# Reading a nanobody interface on a TfoX/Sxy protein

The target is a TfoX/Sxy family DNA transformation protein from Alphaproteobacteria, or possibly one domain of it. The site combines a loop near its N terminus with helices that carry both hydrophobic and acidic side chains.

Target sequence: MSSVDPMPLGAHLNPDDPVDSVRYLGPKSKRELNELNIMTVADLVNYGVIDAFLAVKAAGHPVTLNFLWAMFAGLMDLDFHKIPKEFKDAVKSELKSDGKVDNPSTD

Starting nanobody: QVQLVESGGGLVQPGGSLRLSCAASRSISIFSIIGWYRQAPGKERESVASHQFLLSPEYADSVKGRFTISRDNAKNTVYLQMNSLKPEDTAVYYCTTYLKRTGEESWGQGTQVTVSS

Predicted starting complex, target first:
Amino acid sequence: MSSVDPMPLGAHLNPDDPVDSVRYLGPKSKRELNELNIMTVADLVNYGVIDAFLAVKAAGHPVTLNFLWAMFAGLMDLDFHKIPKEFKDAVKSELKSDGKVDNPSTD
Amino acid sequence: QVQLVESGGGLVQPGGSLRLSCAASRSISIFSIIGWYRQAPGKERESVASHQFLLSPEYADSVKGRFTISRDNAKNTVYLQMNSLKPEDTAVYYCTTYLKRTGEESWGQGTQVTVSS
Repeated sequence: MSSVDPMPLGAHLNPDDPVDSVRYLGPKSKRELNELNIMTVADLVNYGVIDAFLAVKAAGHPVTLNFLWAMFAGLMDLDFHKIPKEFKDAVKSELKSDGKVDNPSTD
Repeated sequence: QVQLVESGGGLVQPGGSLRLSCAASRSISIFSIIGWYRQAPGKERESVASHQFLLSPEYADSVKGRFTISRDNAKNTVYLQMNSLKPEDTAVYYCTTYLKRTGEESWGQGTQVTVSS
């Protein structure tokens, strides 16, 4: 039917779970996201993962693109280095169109 | 600014199936919410199915278990598989996309589905 699988939320995660239930997100990530009133998995998804990354960065926290990949990989329950290239390219394209990452460091 | 064109509608007997397609003029962001709405004559437009990245698809109660939304990003196409069709499914069906980050919203012109013996 579809040639591209939907990228579903990791099967062990529930929308009401706290954000630090997400693989790769720990107490530091929880504090940074909670400052934005992002408390749950659903809060993060609805806020927008890219928007959350940019807002944490704008708040002065020393985050890199690895934090962005950690959030996506954790939400999708993927091994960090198995994030599809096409997905990373789509995310980087969205970052460029935002205008806040005109010349992002390429990973 | 993305143009959406629905196809696959038509006349079908009760219990039949149809697959609606929605071709986009360019790629649809994987972060866009995709959806299908329908409007029967004299009734308000209603949401039929929607899907947001990372969340489960959502369906109107009247179509749960019979309809399935999907997308094929390589083909810039959204689908609605409609099984076990009933006369009350008769309506014009509209494809939609919505990207929260930019506020961009697109609608197709609709395709007629008629379920009648």

Every structure and binding outcome here is computed rather than measured. Residues are numbered sequentially along each chain, not by an antibody scheme, and belong to the binder unless identified as the target's.

At the start, I30 and F31 in CDR1 and F53, L54 and L55 in CDR2 cover hydrophobic target residues, while R101 in CDR3 meets acidic ones. Each step edits the best design so far, the incumbent.

## Polar contacts along the helices

Step 1 makes the edit S29→R, and predicted affinity decreases. The serine, in CDR1, hydrogen-bonds to target E94. Arginine might seem a natural partner for that acid, but the variant has no reliable pose, so its contacts cannot explain the loss. The starting design stays.

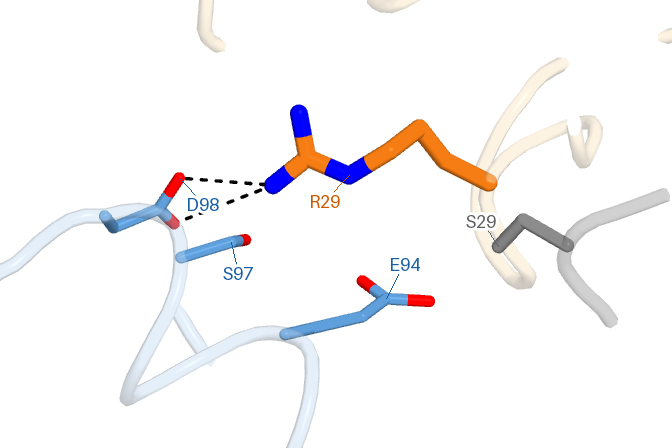
S29→R near target E94, S97 and D98, with the old side chain in gray, the new one in orange and target residues in blue. The close-ups each come from a single predicted structure, whose polar contacts are dashed; the text goes by what most predictions agree on, which may be fewer bonds.

In step 2, R101→Y ranks lower and is dropped. R101 lies against target D51, forms salt bridges with target E94 and D98, and hydrogen-bonds to target S97. The model cannot place the variant with confidence. Tyrosine can hydrogen-bond but has no positive charge, which is probably what this acidic patch needs.

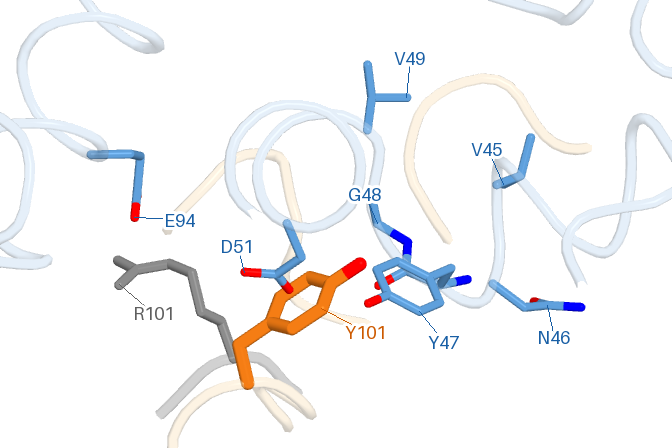
R101→Y laid onto the incumbent's pose, near target Y47, D51 and E94.

Step 3 pairs S29→R with Q52→R, and the design is less likely to bind, by the model. In the incumbent, S29 hydrogen-bonds to target E94 and Q52, in CDR2, to target N46. No dependable pose emerges, and neither edit is kept. Since S29→R already hurts alone, this says little about Q52→R.

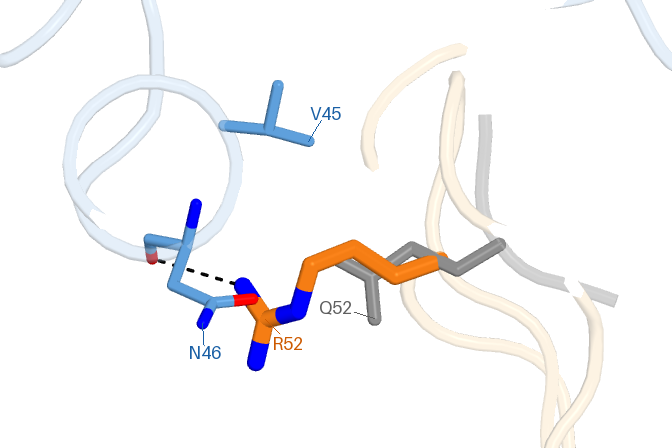
Q52→R beside target V45 and N46.

## The hydrophobic patch and its acidic rim

With L54→G and L99→D in step 4, predicted affinity falls, so the incumbent stands. L54 rests on target V45, L75 and M76 and pairs its backbone with target L9, while L99 in CDR3 only grazes target E94. The variant's position is uncertain. Glycine removes a hydrophobic side chain and aspartate brings negative charge toward an acid, so either could be responsible.

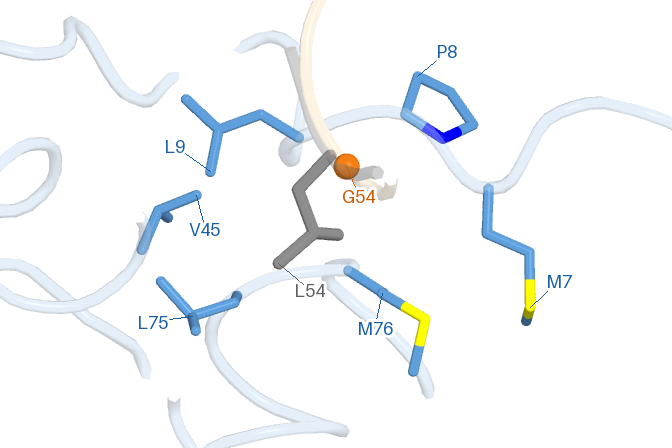
L54→G laid onto the incumbent's pose, among target L9, V45, L75 and M76.

Step 5 combines I30→F, S56→Q and L99→K, and the result ranks higher, becoming the incumbent. F30 keeps the isoleucine's contact with target F87 and also reaches target A90. K99 turns a glancing contact into a salt bridge with target E94. Position 56, in CDR2, has no consistent partner before or after.

The pose shifts, costing Q52 its hydrogen bond to target N46 and L54 its contact with target M76. The larger hydrophobic surface and the new charge pair plausibly outweigh those losses, though no single edit can take the credit.

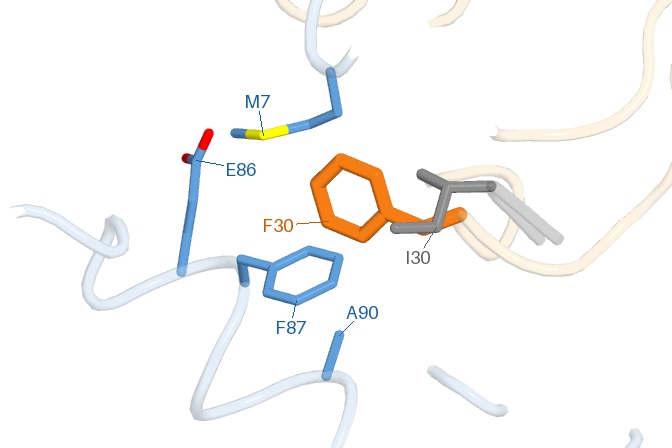
I30→F near target M7, E86, F87 and A90.

S29→R and K100→R, in step 6, leave predicted affinity about the same. Position 29 trades its hydrogen bond to target E94 for a salt bridge with target D5 and contact with target A90. In CDR3, position 100 gives up a hydrogen bond to the backbone of target N46 and leans on target Y47.

As the binder shifts, F30 picks up target I50, V91 and E94, while F31 loses target I50, F72 and F87. Gains and losses appear to cancel, and the incumbent is unchanged.

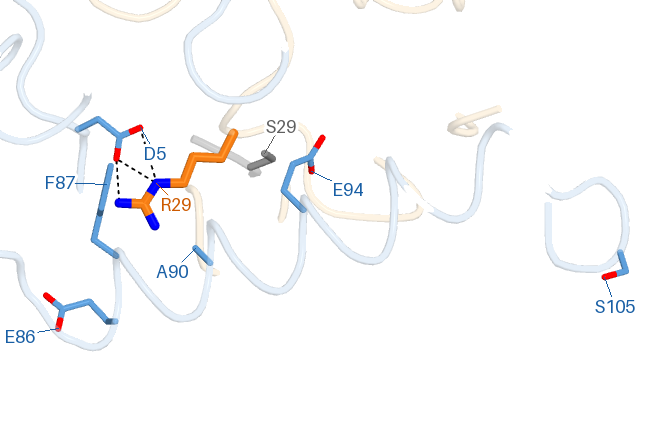
S29→R near target D5, E86, A90 and E94.

Step 7 brings F53→Y and L55→S, and predicted affinity increases. Both carry forward. F53 touches target M7, F72 and F87, whereas the more polar tyrosine keeps only M7. Position 55 leaves target V45 and just brushes target D5.

Those look like losses, but the neighbors gain: L54 reaches target F72 and pairs its backbone with target M7, which F31 now touches too. The benefit may lie in how the whole loop settles.

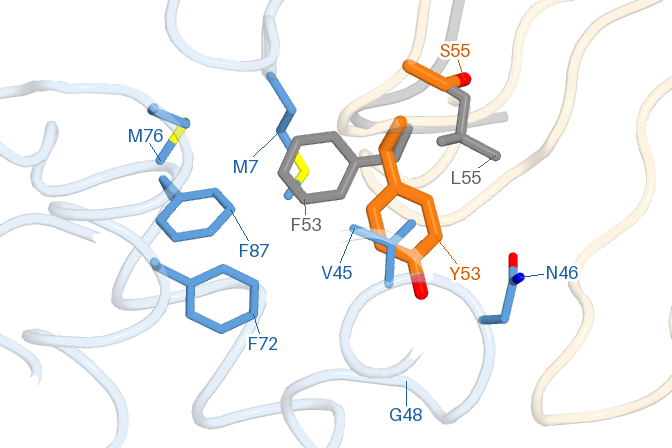
F53→Y and L55→S with target M7, V45, F72 and F87.

In step 8, L54→P, K99→D and G103→D together rank far lower and are discarded. The incumbent's L54 sits against target M7, V45, F72 and L75, its K99 pairs with target E94, and its G103 in CDR3 has no stable contact. The variant cannot be placed reliably, but chemistry suggests causes. Proline lacks an amide hydrogen and could disrupt the backbone pairing with target M7, while D99 would face a like charge.

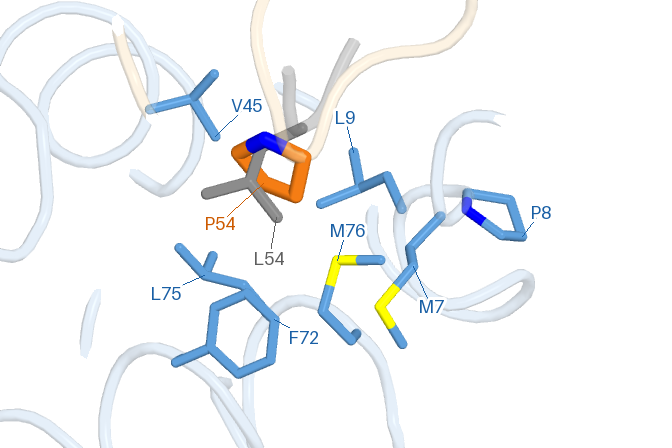
L54→P among target M7, V45, F72 and L75.

F31→V, step 9, makes binding less likely by the model, so F31 stays. Its ring spans target M7, I50, F72, F87, A90, V91 and E94, of which valine reaches only E94. Elsewhere, Y53 gains target F72 and framework residue R71 loses target P6. Valine is hydrophobic too, but seems too small to cover the patch in this pose.

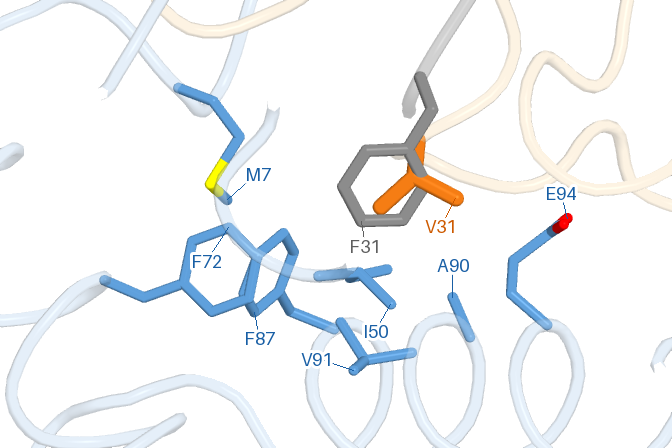
F31→V with target I50, F72, F87, V91 and E94.

Step 10 tries Y53→Q, and predicted affinity drops sharply. The tyrosine lies against target M7, while the glutamine variant has no trustworthy pose. That modest contact hardly explains so large a loss, though the acceptance of both phenylalanine and tyrosine suggests that a ring matters here. Y53 is retained.

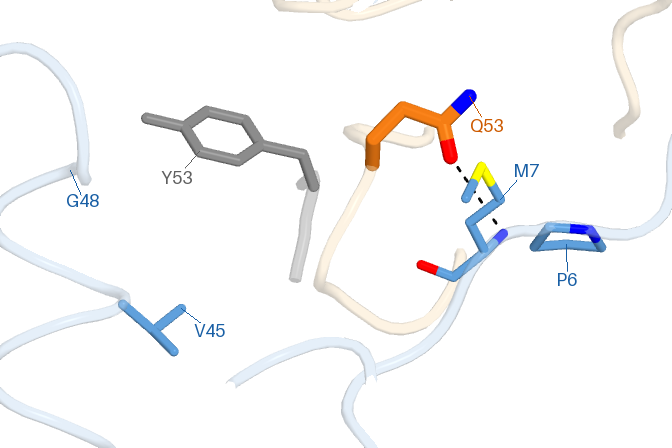
Y53→Q near target P6, M7, V45 and G48.

With L54→G and L55's replacement edited as S55→G, step 11 ranks far below the incumbent, which stays. S55 has only a faint contact with target D5, but removing the leucine takes away the side chain that covers target M7, V45, F72 and L75. The model finds no convincing pose. Adjacent glycines may also loosen a loop that has to align with the target's backbone.

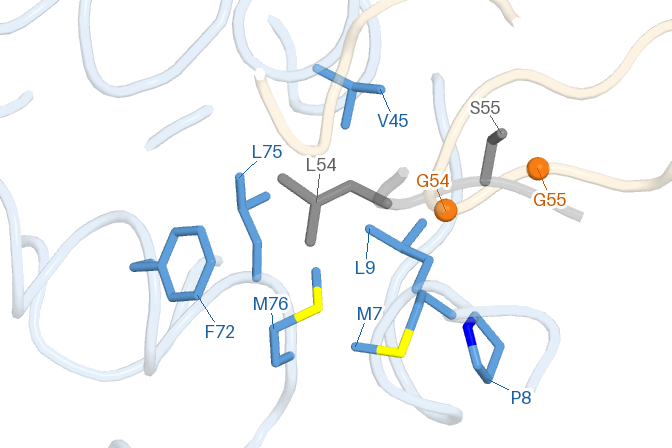
L54→G and S55→G near target M7, V45, F72 and L75.

## The N-terminal loop and neighboring helices

Step 12 applies S29→R alone, and the design is more likely to bind, by the model. It becomes the incumbent. By now the serine only skims target E94, whereas arginine forms salt bridges with target D5 and E86 and rests on target F87.

The pose moves again. F30 exchanges target P6 and E86 for target I50, V91 and E94, and F31 lets go of target M7. The same edit ranks lower in step 1, so the edits kept since then probably position arginine where it can reach these acids.

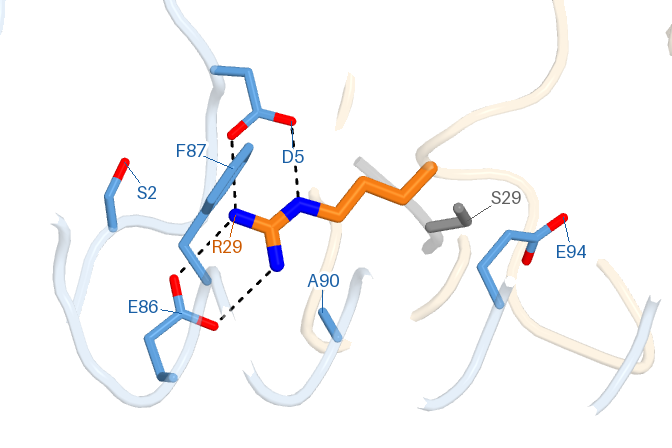
S29→R with target D5, E86, F87 and E94.

K100→R in step 13 lowers predicted affinity steeply and is not kept. Lysine lightly touches target N46, Y47 and D51. Arginine hydrogen-bonds to the backbone of target N46 and lies on target Y47, and R29 gains target A90. However, Y53 loses its hydrogen bond and packing with target D5, and L54 loses target P8. A closer fit at the helix may come at the expense of the target's N-terminal loop.

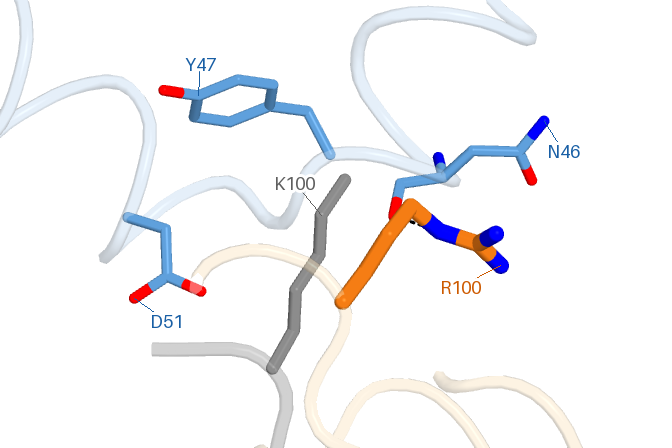
K100→R beside target N46, Y47 and D51.

After Q56→I, step 14, the design is much less likely to bind, by the model. Though idle when introduced, Q56 now hydrogen-bonds to the backbone of target M7, pairs its own backbone with target L9 and touches target G10. Isoleucine merely grazes target P8.

Nearby, L54, S55 and P57 lose target P8, L9 and M7 respectively, and R101 moves close to the like-charged K100. New contacts from Q52 to the target N46 backbone and from L54 to target L9 do not compensate. A branched, nonpolar side chain seems ill suited to this stretch of target backbone, and Q56 remains.

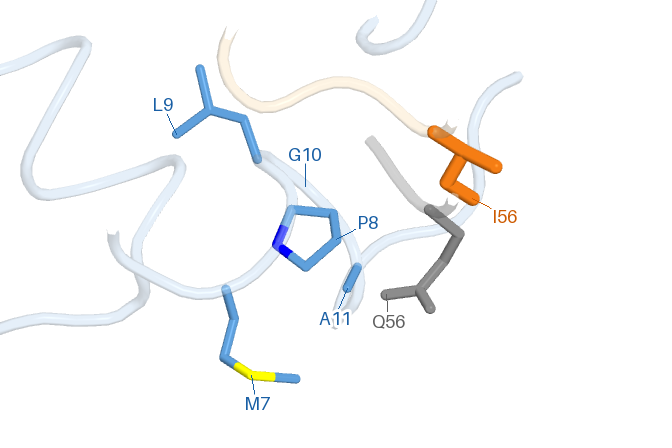
Q56→I along target M7, P8, L9, G10 and A11.

Step 15 joins Q52→R with K100→R, and predicted affinity rises, giving a new incumbent. R52 preserves the glutamine's hydrogen bond and packing with target N46 and adds a hydrogen bond to that residue's backbone. R100 settles against target Y47 and D51, which lysine only brushes.

This variant differs from step 13 only by Q52→R, so that edit helps when R100 is present. Its long side chain, rich in hydrogen-bond donors, may steady CDR2. Whether it would help alone is untested.

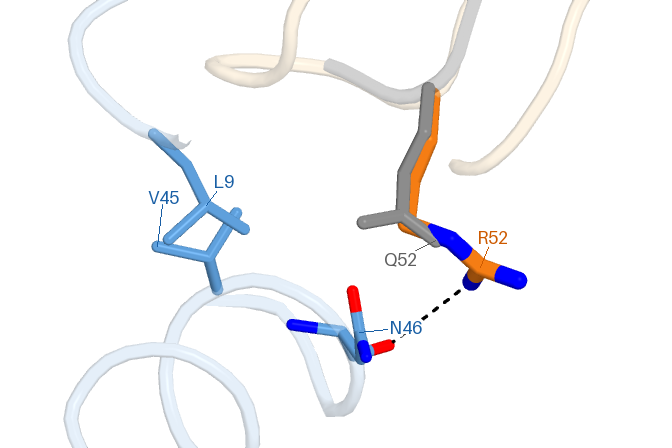
Q52→R near target L9, V45 and N46.

In step 16, Q56→P ranks far lower and is rejected. The glutamine's hydrogen bonds to target M7 and L9 and its contact with target G10 give way to faint touches on M7 and L9. S55 also loses target L9. Like isoleucine, proline has no side-chain donor, and its constrained backbone probably hinders pairing further.

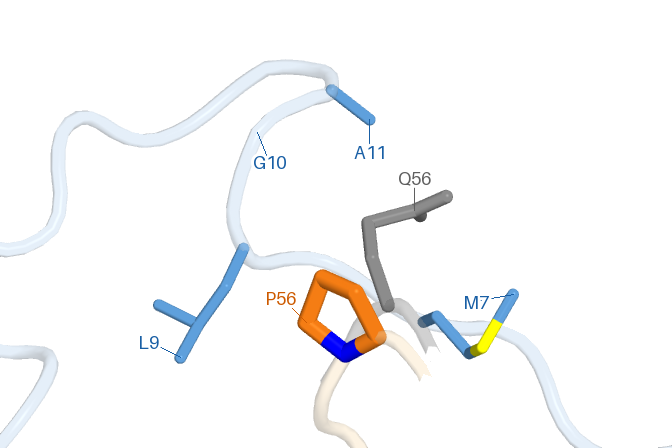
Q56→P along target M7, L9, G10 and A11.

## The whole interface

The best design is the one from step 15, which ranks far higher than the start and has a confidently predicted interface. It carries S29→R, I30→F, Q52→R, F53→Y, L55→S, S56→Q, L99→K and K100→R.

Final nanobody: QVQLVESGGGLVQPGGSLRLSCAASRSIRFFSIIGWYRQAPGKERESVASHRYLSQPEYADSVKGRFTISRDNAKNTVYLQMNSLKPEDTAVYYCTTYKRRTGEESWGQGTQVTVSS

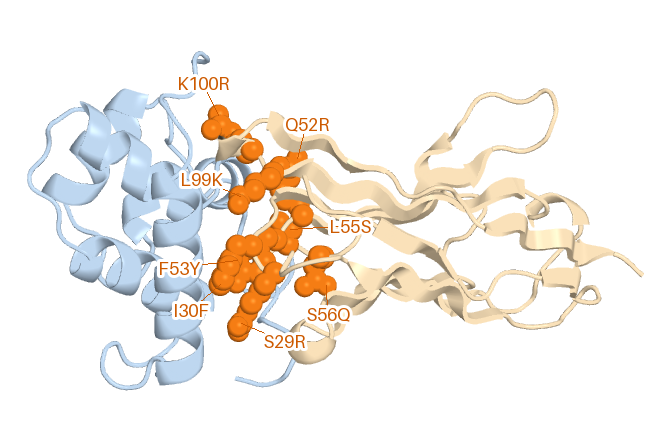
The final complex, with the target in pale blue, the binder in pale orange and side chains that differ from the start as orange spheres.

The predictions favor large hydrophobic side chains at the center of the site, with F30 over target I50, F87, A90 and V91, and L54 on target P8 and F72. Phenylalanine also beats valine at position 31 in an earlier pose, although F30 ends up covering much of that surface.

Along the target's N-terminal loop, they favor a CDR2 that can hydrogen-bond. The backbones of L54 and Q56 pair with target L9, Q56 also bonds to the backbone of target M7, and the aromatic Y53 meets target D5.

Around the rim, they favor positive charge: R29 for target D5 and E86, K99 and R101 for target E94 and D98, and R101 also for target D51. Context matters, since R29 helps only after other edits, and R100, on target Y47 and D51, is part of a gain only with R52 at target N46.

The predictions argue against replacing R101 or Y53 with residues that lose the charge or the ring, and against isoleucine or proline at 56. Designs with glycine or proline at 54, or aspartate at 99, also rank lower, though those edits appear only in combinations.